This site asks an antibody to cover exposed aromatic and proline rings while accommodating the charged side chains scattered among them. The target is a carboxypeptidase regulatory-like domain-containing protein from a Planctomycetaceae bacterium, possibly a single domain of it. All structures and binding outcomes here come from computational prediction, not measurement.

Target sequence: MLTLLHFLFVFGCGIRVGEVSGTVTIHGEPAPEGLRVMFQSKDSDAETIFANTGVGGRYQLIHRSGKKGIEPGTYLVSIDFWGEGAFLPPELAKVEIPKKYRDGNSSLTCTVPSGGTVFDIAIE

Starting antibody Fv: VH: EVQLQQPGPVLVKPGASVRMSCKASGYTSKINYDNWVKQSHGKSLEWIGIIDPKTKQTKYNQKFKGKATLTVDTSSSTAYMELNSLTSEDSAVYYCTRRLLEEGQPDYKYYWGQGTSVTVSS VL: DVVLTQTPLSLPVNIGDQASISCKSTKSVKRSPRFYDLDWYLQKPGQSPQLLIYLGFMRASGVPDRFSGSGSGTDFTLKISRVEAEDLGVYYCFQFSDELTFGSGTKLEIK

Structure prediction before any mutation:
Amino acid sequence: MLTLLHFLFVFGCGIRVGEVSGTVTIHGEPAPEGLRVMFQSKDSDAETIFANTGVGGRYQLIHRSGKKGIEPGTYLVSIDFWGEGAFLPPELAKVEIPKKYRDGNSSLTCTVPSGGTVFDIAIE
Amino acid sequence: EVQLQQPGPVLVKPGASVRMSCKASGYTSKINYDNWVKQSHGKSLEWIGIIDPKTKQTKYNQKFKGKATLTVDTSSSTAYMELNSLTSEDSAVYYCTRRLLEEGQPDYKYYWGQGTSVTVSS
Amino acid sequence: DVVLTQTPLSLPVNIGDQASISCKSTKSVKRSPRFYDLDWYLQKPGQSPQLLIYLGFMRASGVPDRFSGSGSGTDFTLKISRVEAEDLGVYYCFQFSDELTFGSGTKLEIK
Repeated sequence: MLTLLHFLFVFGCGIRVGEVSGTVTIHGEPAPEGLRVMFQSKDSDAETIFANTGVGGRYQLIHRSGKKGIEPGTYLVSIDFWGEGAFLPPELAKVEIPKKYRDGNSSLTCTVPSGGTVFDIAIE
Repeated sequence: EVQLQQPGPVLVKPGASVRMSCKASGYTSKINYDNWVKQSHGKSLEWIGIIDPKTKQTKYNQKFKGKATLTVDTSSSTAYMELNSLTSEDSAVYYCTRRLLEEGQPDYKYYWGQGTSVTVSS
Repeated sequence: DVVLTQTPLSLPVNIGDQASISCKSTKSVKRSPRFYDLDWYLQKPGQSPQLLIYLGFMRASGVPDRFSGSGSGTDFTLKISRVEAEDLGVYYCFQFSDELTFGSGTKLEIK
């Protein structure tokens, strides 16, 4: 009789996320590891979420709470590089990303439903 | 979990050299840089230099060229800094720090060792 | 070289106050239209530095929302909306656009 009460109190407190993953390709080939994928909310003052490409150019978004995904909504999506003291890994230094996919100039949008989505990014 | 292990305090004589290590564990990132930072007692942080463990390329703060030498041993995931011709002005805490890209993480993070205290004393 | 100048060098506060720390760069650290190669660190007594804000305004994982970064070009501000005891220590701005350099530091301390 008492064990049911614990189960009911869990539903009132969680942040809701939709899982988002995808693959970045450049001219049809998987992007190298370490490209930054940015999702910036268009619907609110919600924070920007970054992901980095891994093996096979794959990425997935992780909410700052640690949950897989991001809040449902519409996001501006862009690709960029990371540098440190003007260093880039050799594999990233050879990659060219057109301005139309990069921060500030990107028009890519992703609408994330509560059930999540796959969002592939083809750079041509 | 990512950890950068540095040796405990060392006492050295003026004119000697010291080589200190920074051993990394708990990560699988293929993109990282090994940085070294000096902090004299009560003073600001000073960047010494950076080494790319893949290419072995280095870049030094001009103040530390000829003073510091950065190397890496990739087989043991260990970065090294050697300081030569030590004087009392080299007495400081020396930190290693790495900017690591881990799969499944939202972004790069800088990880810091606990620091190695070097005291140069006659 | 890029020089980062922080003001004030010492900032006495009461718990619960708002705090504001300035970092000025001799050269632009703008990486892209929306991001800057400028981070903020807190060094608590006896500890190594810990990241608070990256790319000018992004809060690091686990950092409370009372911390915020703002600015553009060469002028950056770290704000703490309500200072708590665990926020005391020395704050550094850090740039990695051209080499790596730290600001002069700002000590946040109790009045």

Numbering is sequential along each chain. Binder residues are labelled heavy-chain or light-chain, and all other numbered residues belong to the target. Each variant is compared with the template, the best design so far.

## Variant 1: L1 and L3

Light-chain Ser32, hydrogen-bonded to the target's Asp103, and light-chain Leu100, resting on Glu84, both become Phe. The modeled complex suggests that the pair loosens binding. No reliable pose emerges, so the cause is uncertain, although phenylalanine cannot supply serine's hydroxyl.

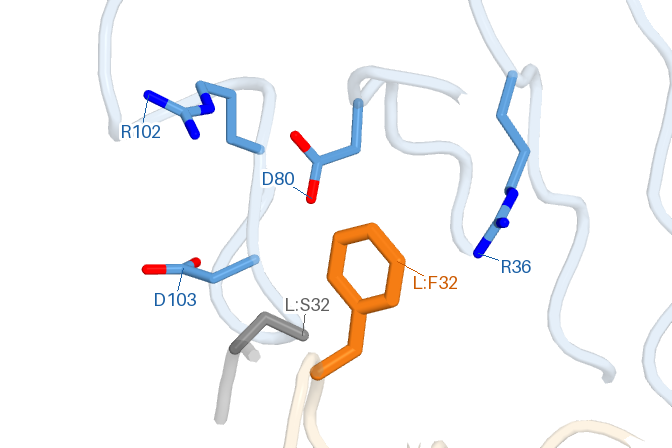
Light-chain Ser32 to Phe near target Arg36, Asp80 and Asp103, with the old side chain gray, the new one orange and target residues blue. Throughout, dashed lines are the polar contacts of just the one model drawn; the discussion ignores those that don't recur across predictions.

## Variant 2: H3, L2 and L3

The mutations are heavy-chain Arg99 to Thr and Tyr110 to His, and light-chain Leu55 to Trp and Phe96 to Asn. The arginine touches Trp82, Gly83 and Glu84, the tyrosine nothing consistently, the leucine Phe50 and Trp82, and the phenylalanine's backbone Gly85.

When these are introduced, predicted binding holds steady. The threonine keeps only Trp82, while the tryptophan covers Arg36, Met38 and Phe50, so gains may offset losses. The backbone bond to Gly85 survives.

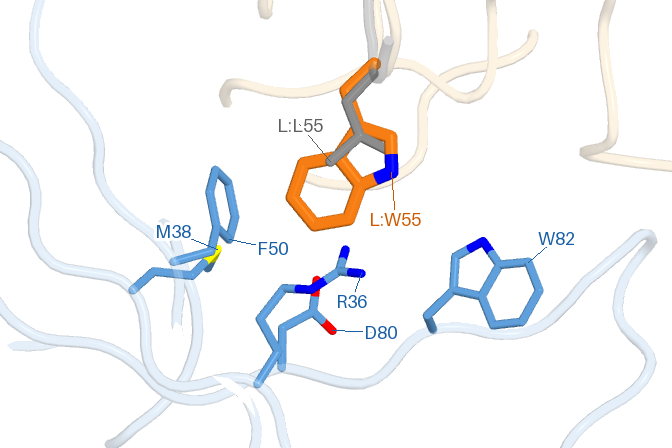
Light-chain Leu55 to Trp beside target Arg36, Met38, Phe50 and Trp82.

## Variant 3: H2 and H3

Heavy-chain Gln57, grazing Phe87, becomes Tyr, and heavy-chain Gln105, grazing Asn52, becomes Gly. This leaves the antibody a stronger predicted binder, and the variant becomes the template.

The tyrosine lies against Phe87, Pro89 and Pro90, while the glycine only skims the target. Aromatic rings pack well against proline, a plausible explanation, though neither mutation is tested alone.

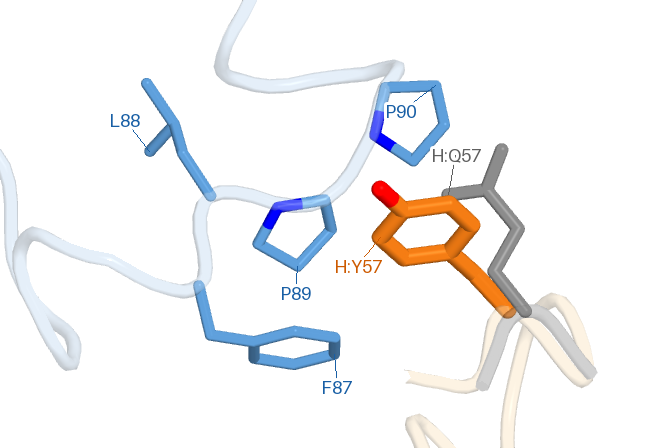
Heavy-chain Gln57 to Tyr with target Phe87, Pro89 and Pro90, the old binder overlaid on the new pose.

## Variant 4: L1 and L3

Light-chain Phe35, contacting Met38, Thr48, Phe50 and Asp103, becomes Tyr. Light-chain Ser97, brushing Gly85 and Ala86, becomes Gly. The model suggests essentially unchanged binding. The tyrosine retains Met38 and Phe50, perhaps the contacts that matter here, and the glycine stays peripheral.

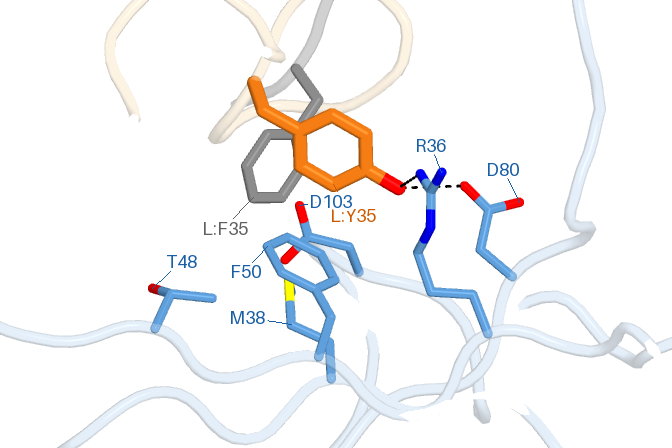
Light-chain Phe35 to Tyr among target Met38, Thr48, Phe50 and Asp103.

## Variant 5: H2 and H3

Heavy-chain Thr55, barely reaching Glu91, becomes Ala. Heavy-chain Tyr108, hydrogen-bonded to Arg36 and packed against Trp82, becomes Glu. With both introduced, computed binding stays about level.

The alanine meets Pro90, and the glutamate forms a salt bridge with Arg36 and a hydrogen bond with Trp82. These polar contacts may simply replace what the ring provides.

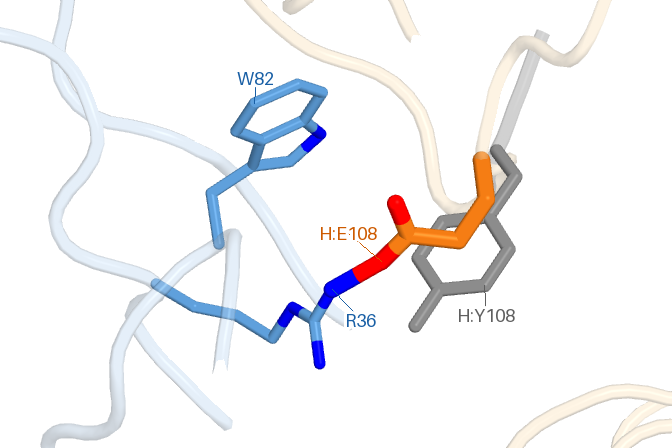
Heavy-chain Tyr108 to Glu with target Arg36 and Trp82.

## Variant 6: H3 and L3

Heavy-chain Asp107, at the edge of Trp82, becomes Glu, and light-chain Phe96, backbone-bonded to Ala86, becomes Tyr. The result is predicted to be an equally good binder. The glutamate finds no stable partner. The tyrosine touches Glu84 and bonds to Gly85 and Ala86 through its backbone, which needs no particular side chain.

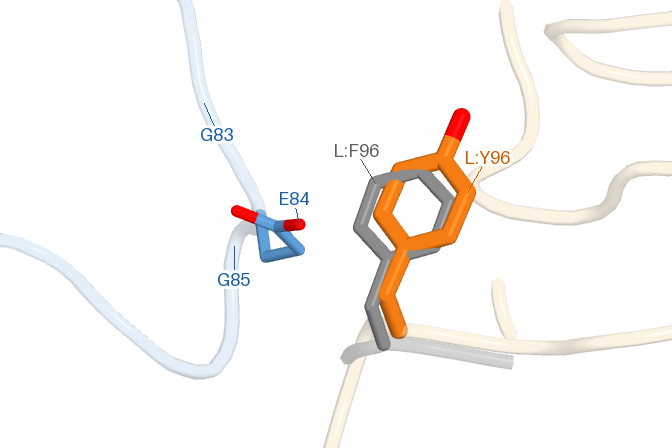
Light-chain Phe96 to Tyr beside target Gly83, Glu84 and Gly85.

## Variant 7: H1, H3 and L2

Heavy-chain Ile31 to Gly, Pro106 to Ser and Tyr108 to Arg accompany light-chain Met58 to Gly. The old residues contact, respectively, Glu33, Ile62, Arg36 with Trp82, and Thr48 with Phe50.

The modeled complex suggests looser binding. Both glycines lose contact, and the arginine gives up Arg36 and scarcely reaches Trp82. The serine's new hydrogen bond to the Ile62 backbone apparently cannot repay so much lost packing.

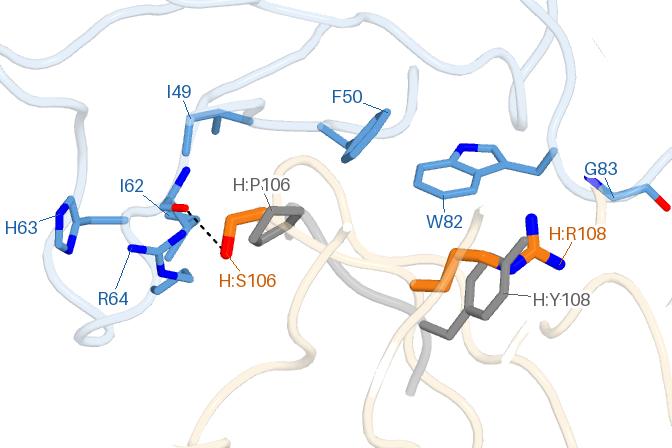
Heavy-chain Pro106 to Ser and Tyr108 to Arg near target Ile62, Arg64 and Trp82.

## Variant 8: H2 and H3

Heavy-chain Asp52, against Phe87 and close to the like-charged Glu91, becomes Gly. Heavy-chain Gly105, skimming the surface around Phe50 and Ile62, becomes Trp. Predicted binding holds steady, although the pose shifts.

The glycine touches nothing consistently and the tryptophan only grazes Ile62. Relief of charge repulsion may balance the lost packing.

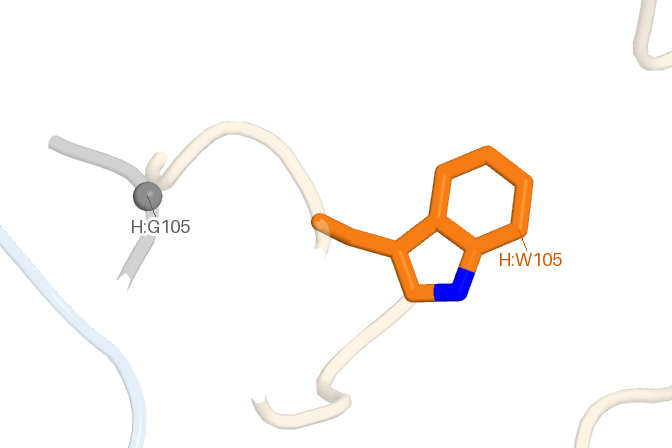
Heavy-chain Gly105 to Trp, the old binder overlaid on the new pose, with no target residue near enough to draw.

## Variant 9: H2 and L3

Heavy-chain Asp52, still beside Phe87 and Glu91, becomes Asn, and light-chain Leu100, now against Ala86, becomes Asp. This leaves a much weaker predicted binder, with no dependable pose. A carboxylate placed near the target's Glu84 is a reasonable suspect, but the asparagine cannot be cleared.

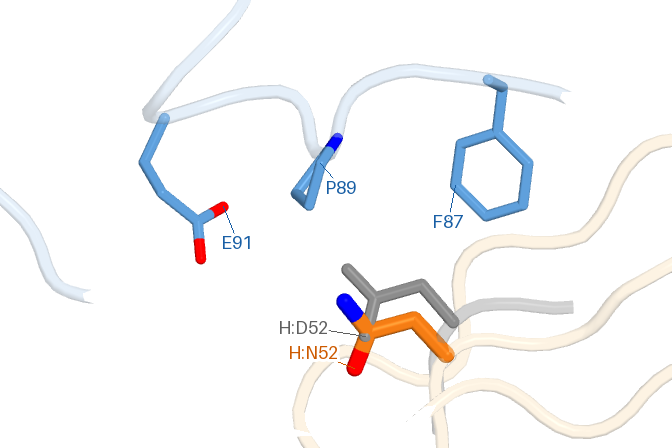
Heavy-chain Asp52 to Asn near target Phe87, Pro89 and Glu91.

## Variant 10: H1 and L3

Heavy-chain Ile31, contacting Glu33, becomes Arg, and light-chain Leu100, contacting Ala86, becomes Phe. The model suggests tighter binding, and both mutations enter the template.

The arginine forms a salt bridge with Glu91, and the phenylalanine spreads across Glu84, Ala86 and Phe87. Charge pairing and broader packing could both contribute. The same phenylalanine appears in variant 1, so that decline probably reflects its companion mutation or the earlier template.

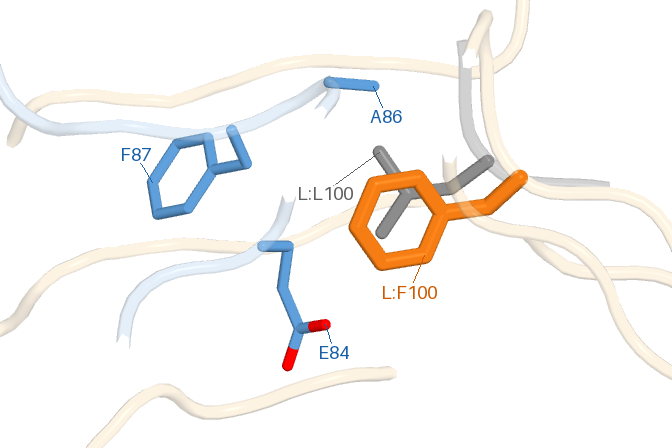
Light-chain Leu100 to Phe against target Glu84, Ala86 and Phe87.

## Variant 11: L1 and L3

The light chain receives Pro33 to Glu, Phe35 to Leu, Phe96 to Thr and Ser97 to Ala. The proline touches Asp103 and Gly104, and the first phenylalanine Met38, Thr48, Phe50 and Asp103. The second touches Glu84 and bonds to the Ala86 backbone, while the serine grazes Gly85 and Ala86.

When these are introduced, predicted binding improves, and all are carried forward. The glutamate gains a backbone hydrogen bond to Asp103, possibly because replacing proline frees an amide NH. The leucine keeps Met38 and Phe50, the threonine preserves its predecessor's contacts, and the alanine remains marginal. Light-chain Arg31 and Asp37 also engage Gly85, so the benefit may be spread across the loops.

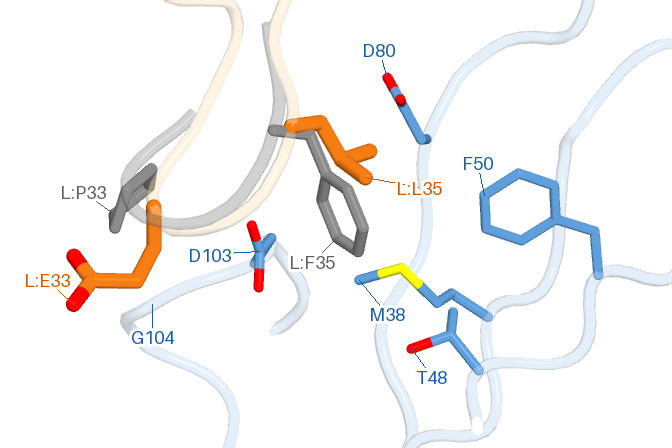
Light-chain Phe35 to Leu and Pro33 to Glu with target Met38, Phe50, Asp103 and Gly104.

## Variant 12: H1, H2, L2 and L3

Heavy-chain Arg31 to Tyr and Tyr57 to Phe join light-chain Leu55 to Trp and Phe100 to His. The old residues respectively graze Trp82, cover Phe87, Pro89 and Pro90, touch Phe50, and rest on Glu84 and Phe87.

The antibody becomes a far weaker predicted binder. The new tyrosine and tryptophan gain contacts and the phenylalanine retains its predecessor's, but the histidine barely reaches Glu84 and Phe87. Light-chain Ser32 and Glu33 also lose hydrogen bonds to Asp103. These losses may outweigh the added packing.

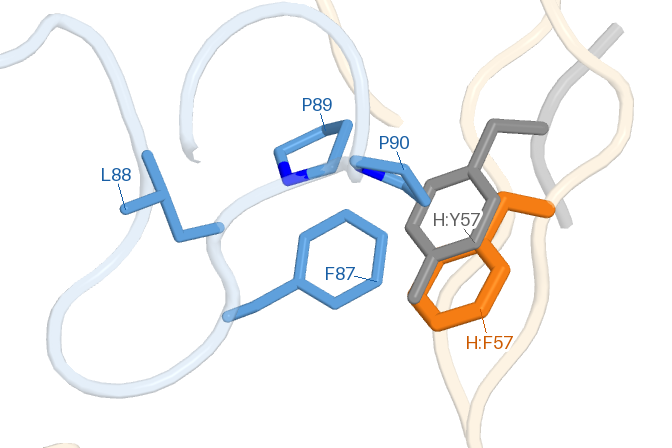
Heavy-chain Tyr57 to Phe beside target Phe87, Pro89 and Pro90.

## Variant 13: H2, H3, L1 and L2

Heavy-chain Lys59, on Phe87, becomes Glu, and heavy-chain Glu102, grazing Asn52, becomes Gly. Light-chain Leu35, on Met38 and Phe50, becomes Tyr, and light-chain Leu55, on Phe50, becomes Pro.

The modeled complex suggests much looser binding. The heavy-chain replacements keep their contacts and the tyrosine adds Arg36, but the proline nearly leaves Phe50. Heavy-chain Tyr33 and Leu101 lose Trp82 as well. Poorer coverage of these target rings is a likely contributor.

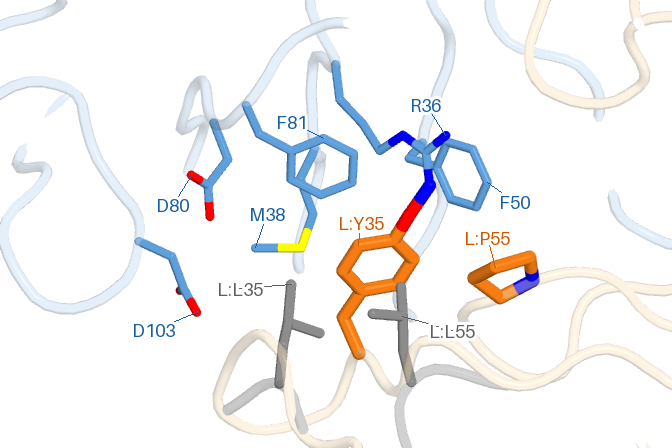
Light-chain Leu35 to Tyr and Leu55 to Pro near target Arg36, Met38 and Phe50.

## Variant 14: H2 and H3

Heavy-chain Ile50, packed against Glu84 and Phe87, becomes Pro, and heavy-chain Asp107, without a stable contact, becomes Val. With these introduced, computed binding declines sharply.

The valine gains Arg36, Phe50 and Trp82, but the proline loses Glu84, and light-chain contacts with Gly85 and Asp103 drop away. Proline may distort the strand supporting H2, though the valine could also displace the light chain.

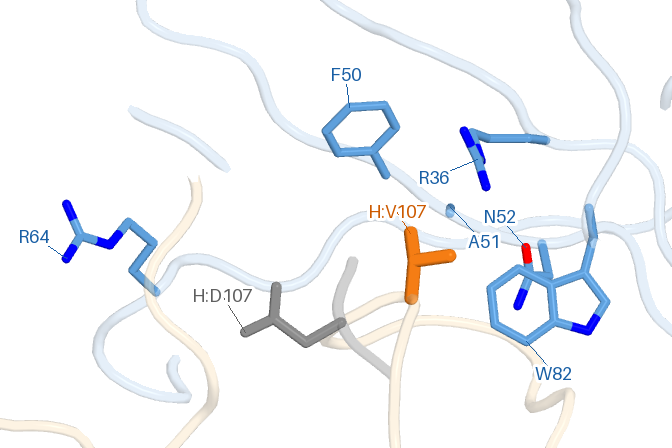
Heavy-chain Asp107 to Val among target Arg36, Phe50 and Trp82.

## Variant 15: H1 and L2

Heavy-chain Lys30, which has no lasting contact, becomes Thr, and light-chain Met58, against Thr48 and Phe50, becomes Phe. This leaves a stronger predicted binder, which becomes the template.

The threonine hydrogen-bonds to the target's Glu33. The phenylalanine keeps methionine's partners, perhaps offering Phe50 a flatter, more rigid surface. Either could account for the gain.

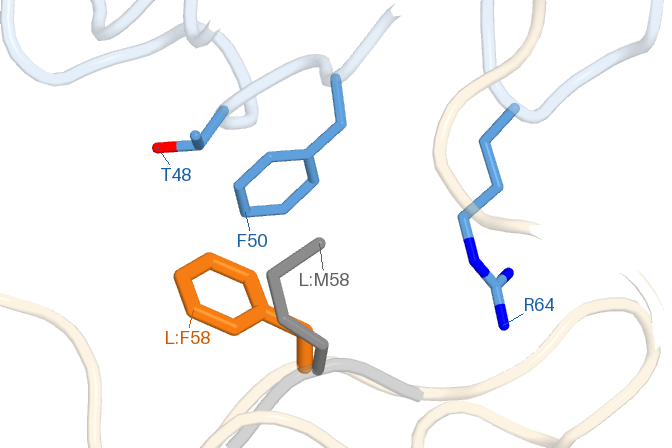
Light-chain Met58 to Phe with target Thr48, Phe50 and Arg64.

## Variant 16: H3, L1 and L2

Heavy-chain Pro106, on His63, becomes Tyr, and heavy-chain Tyr110, grazing Glu84, becomes Leu. Light-chain Leu35, on Phe50, becomes Tyr, and light-chain Arg59, near the like-charged Arg64, becomes Asp.

The model suggests far looser binding. Reversing the charge near Arg64 looks sensible chemically, but there is no trustworthy pose, and so no contacts to explain the result.

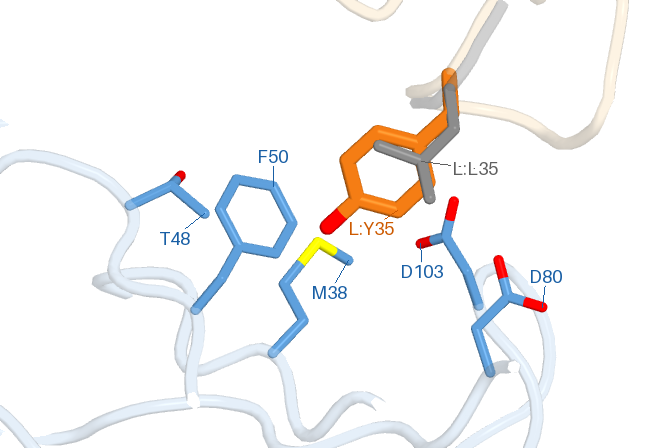
Light-chain Leu35 to Tyr near target Met38, Phe50 and Asp103, the variant overlaid on the earlier pose.

## Variant 17: H2, H3, L1 and L2

Heavy-chain Tyr57, spanning Phe87 through Pro90, becomes Trp, and heavy-chain Leu101, on Asn52 and Trp82, becomes Phe. Light-chain Arg31, bonded to Asp80 and Gly85 despite nearby Arg36, becomes Leu. Light-chain Ala60, whose backbone bonds to Arg64, becomes Tyr.

When these are introduced, predicted binding falls steeply. The phenylalanine adds Gly34, but the tryptophan keeps only Phe87, and the leucine and tyrosine lose their predecessors' polar bonds. Larger or greasier side chains apparently fit this surface less well.

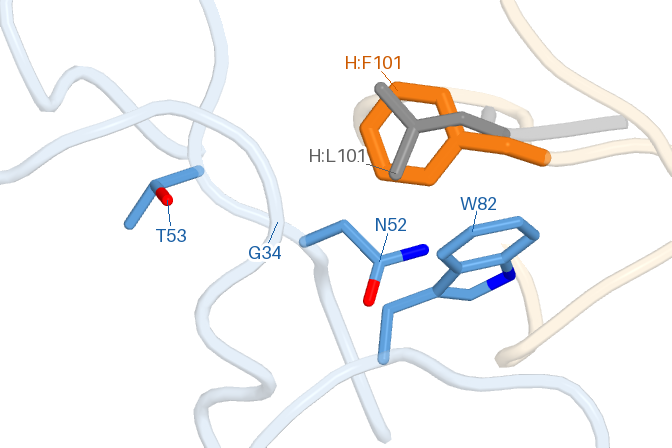
Heavy-chain Leu101 to Phe near target Gly34, Asn52 and Trp82.

## What the predictions favor

The best design is variant 15, which also carries the mutations of variants 3, 10 and 11. It has a confidently modeled interface and far better predicted binding than the start.

Final sequence: VH: EVQLQQPGPVLVKPGASVRMSCKASGYTSTRNYDNWVKQSHGKSLEWIGIIDPKTKYTKYNQKFKGKATLTVDTSSSTAYMELNSLTSEDSAVYYCTRRLLEEGGPDYKYYWGQGTSVTVSS VL: DVVLTQTPLSLPVNIGDQASISCKSTKSVKRSERLYDLDWYLQKPGQSPQLLIYLGFFRASGVPDRFSGSGSGTDFTLKISRVEAEDLGVYYCFQTADEFTFGSGTKLEIK

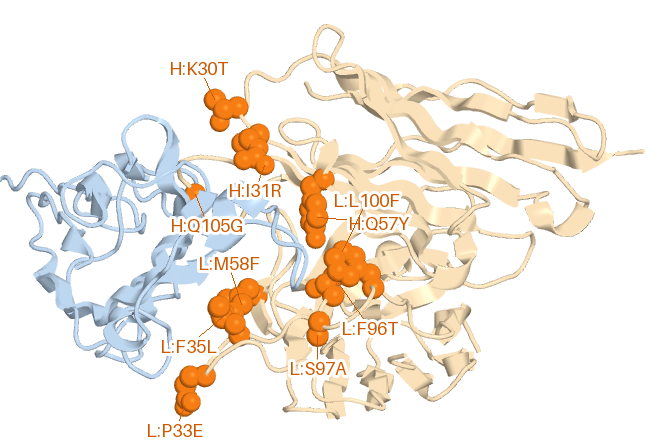
The final complex, with the target pale blue, the binder pale orange and side chains that differ from the start as orange spheres.

The predictions favor close nonpolar coverage of the target's rings. Heavy-chain Tyr33 and Tyr57 and light-chain Phe100 surround Phe87, with the tyrosines extending onto the neighboring prolines. Light-chain Leu35, Tyr54, Leu55 and Phe58 cover Phe50, while heavy-chain Tyr33, Arg99 and Leu101 meet Trp82.

Around these patches, the favored designs supply complementary polar groups. Heavy-chain Arg31 and Arg99 pair with Glu91 and Glu84, and light-chain Arg31 and Arg34 with Asp80 and Asp103. Hydroxyls at heavy-chain Thr30 and light-chain Ser32 suit the target's Glu33 and Asp103. Light-chain position 96 bonds through its backbone and accepts varied side chains.

The predictions disfavor combinations that strip packing with glycine, put proline at heavy-chain 50 or light-chain 55, make light-chain 100 polar, or sacrifice the bonds to Asp80 and Asp103 for bulk. Because mutations are always tested together, each of these preferences remains an inference.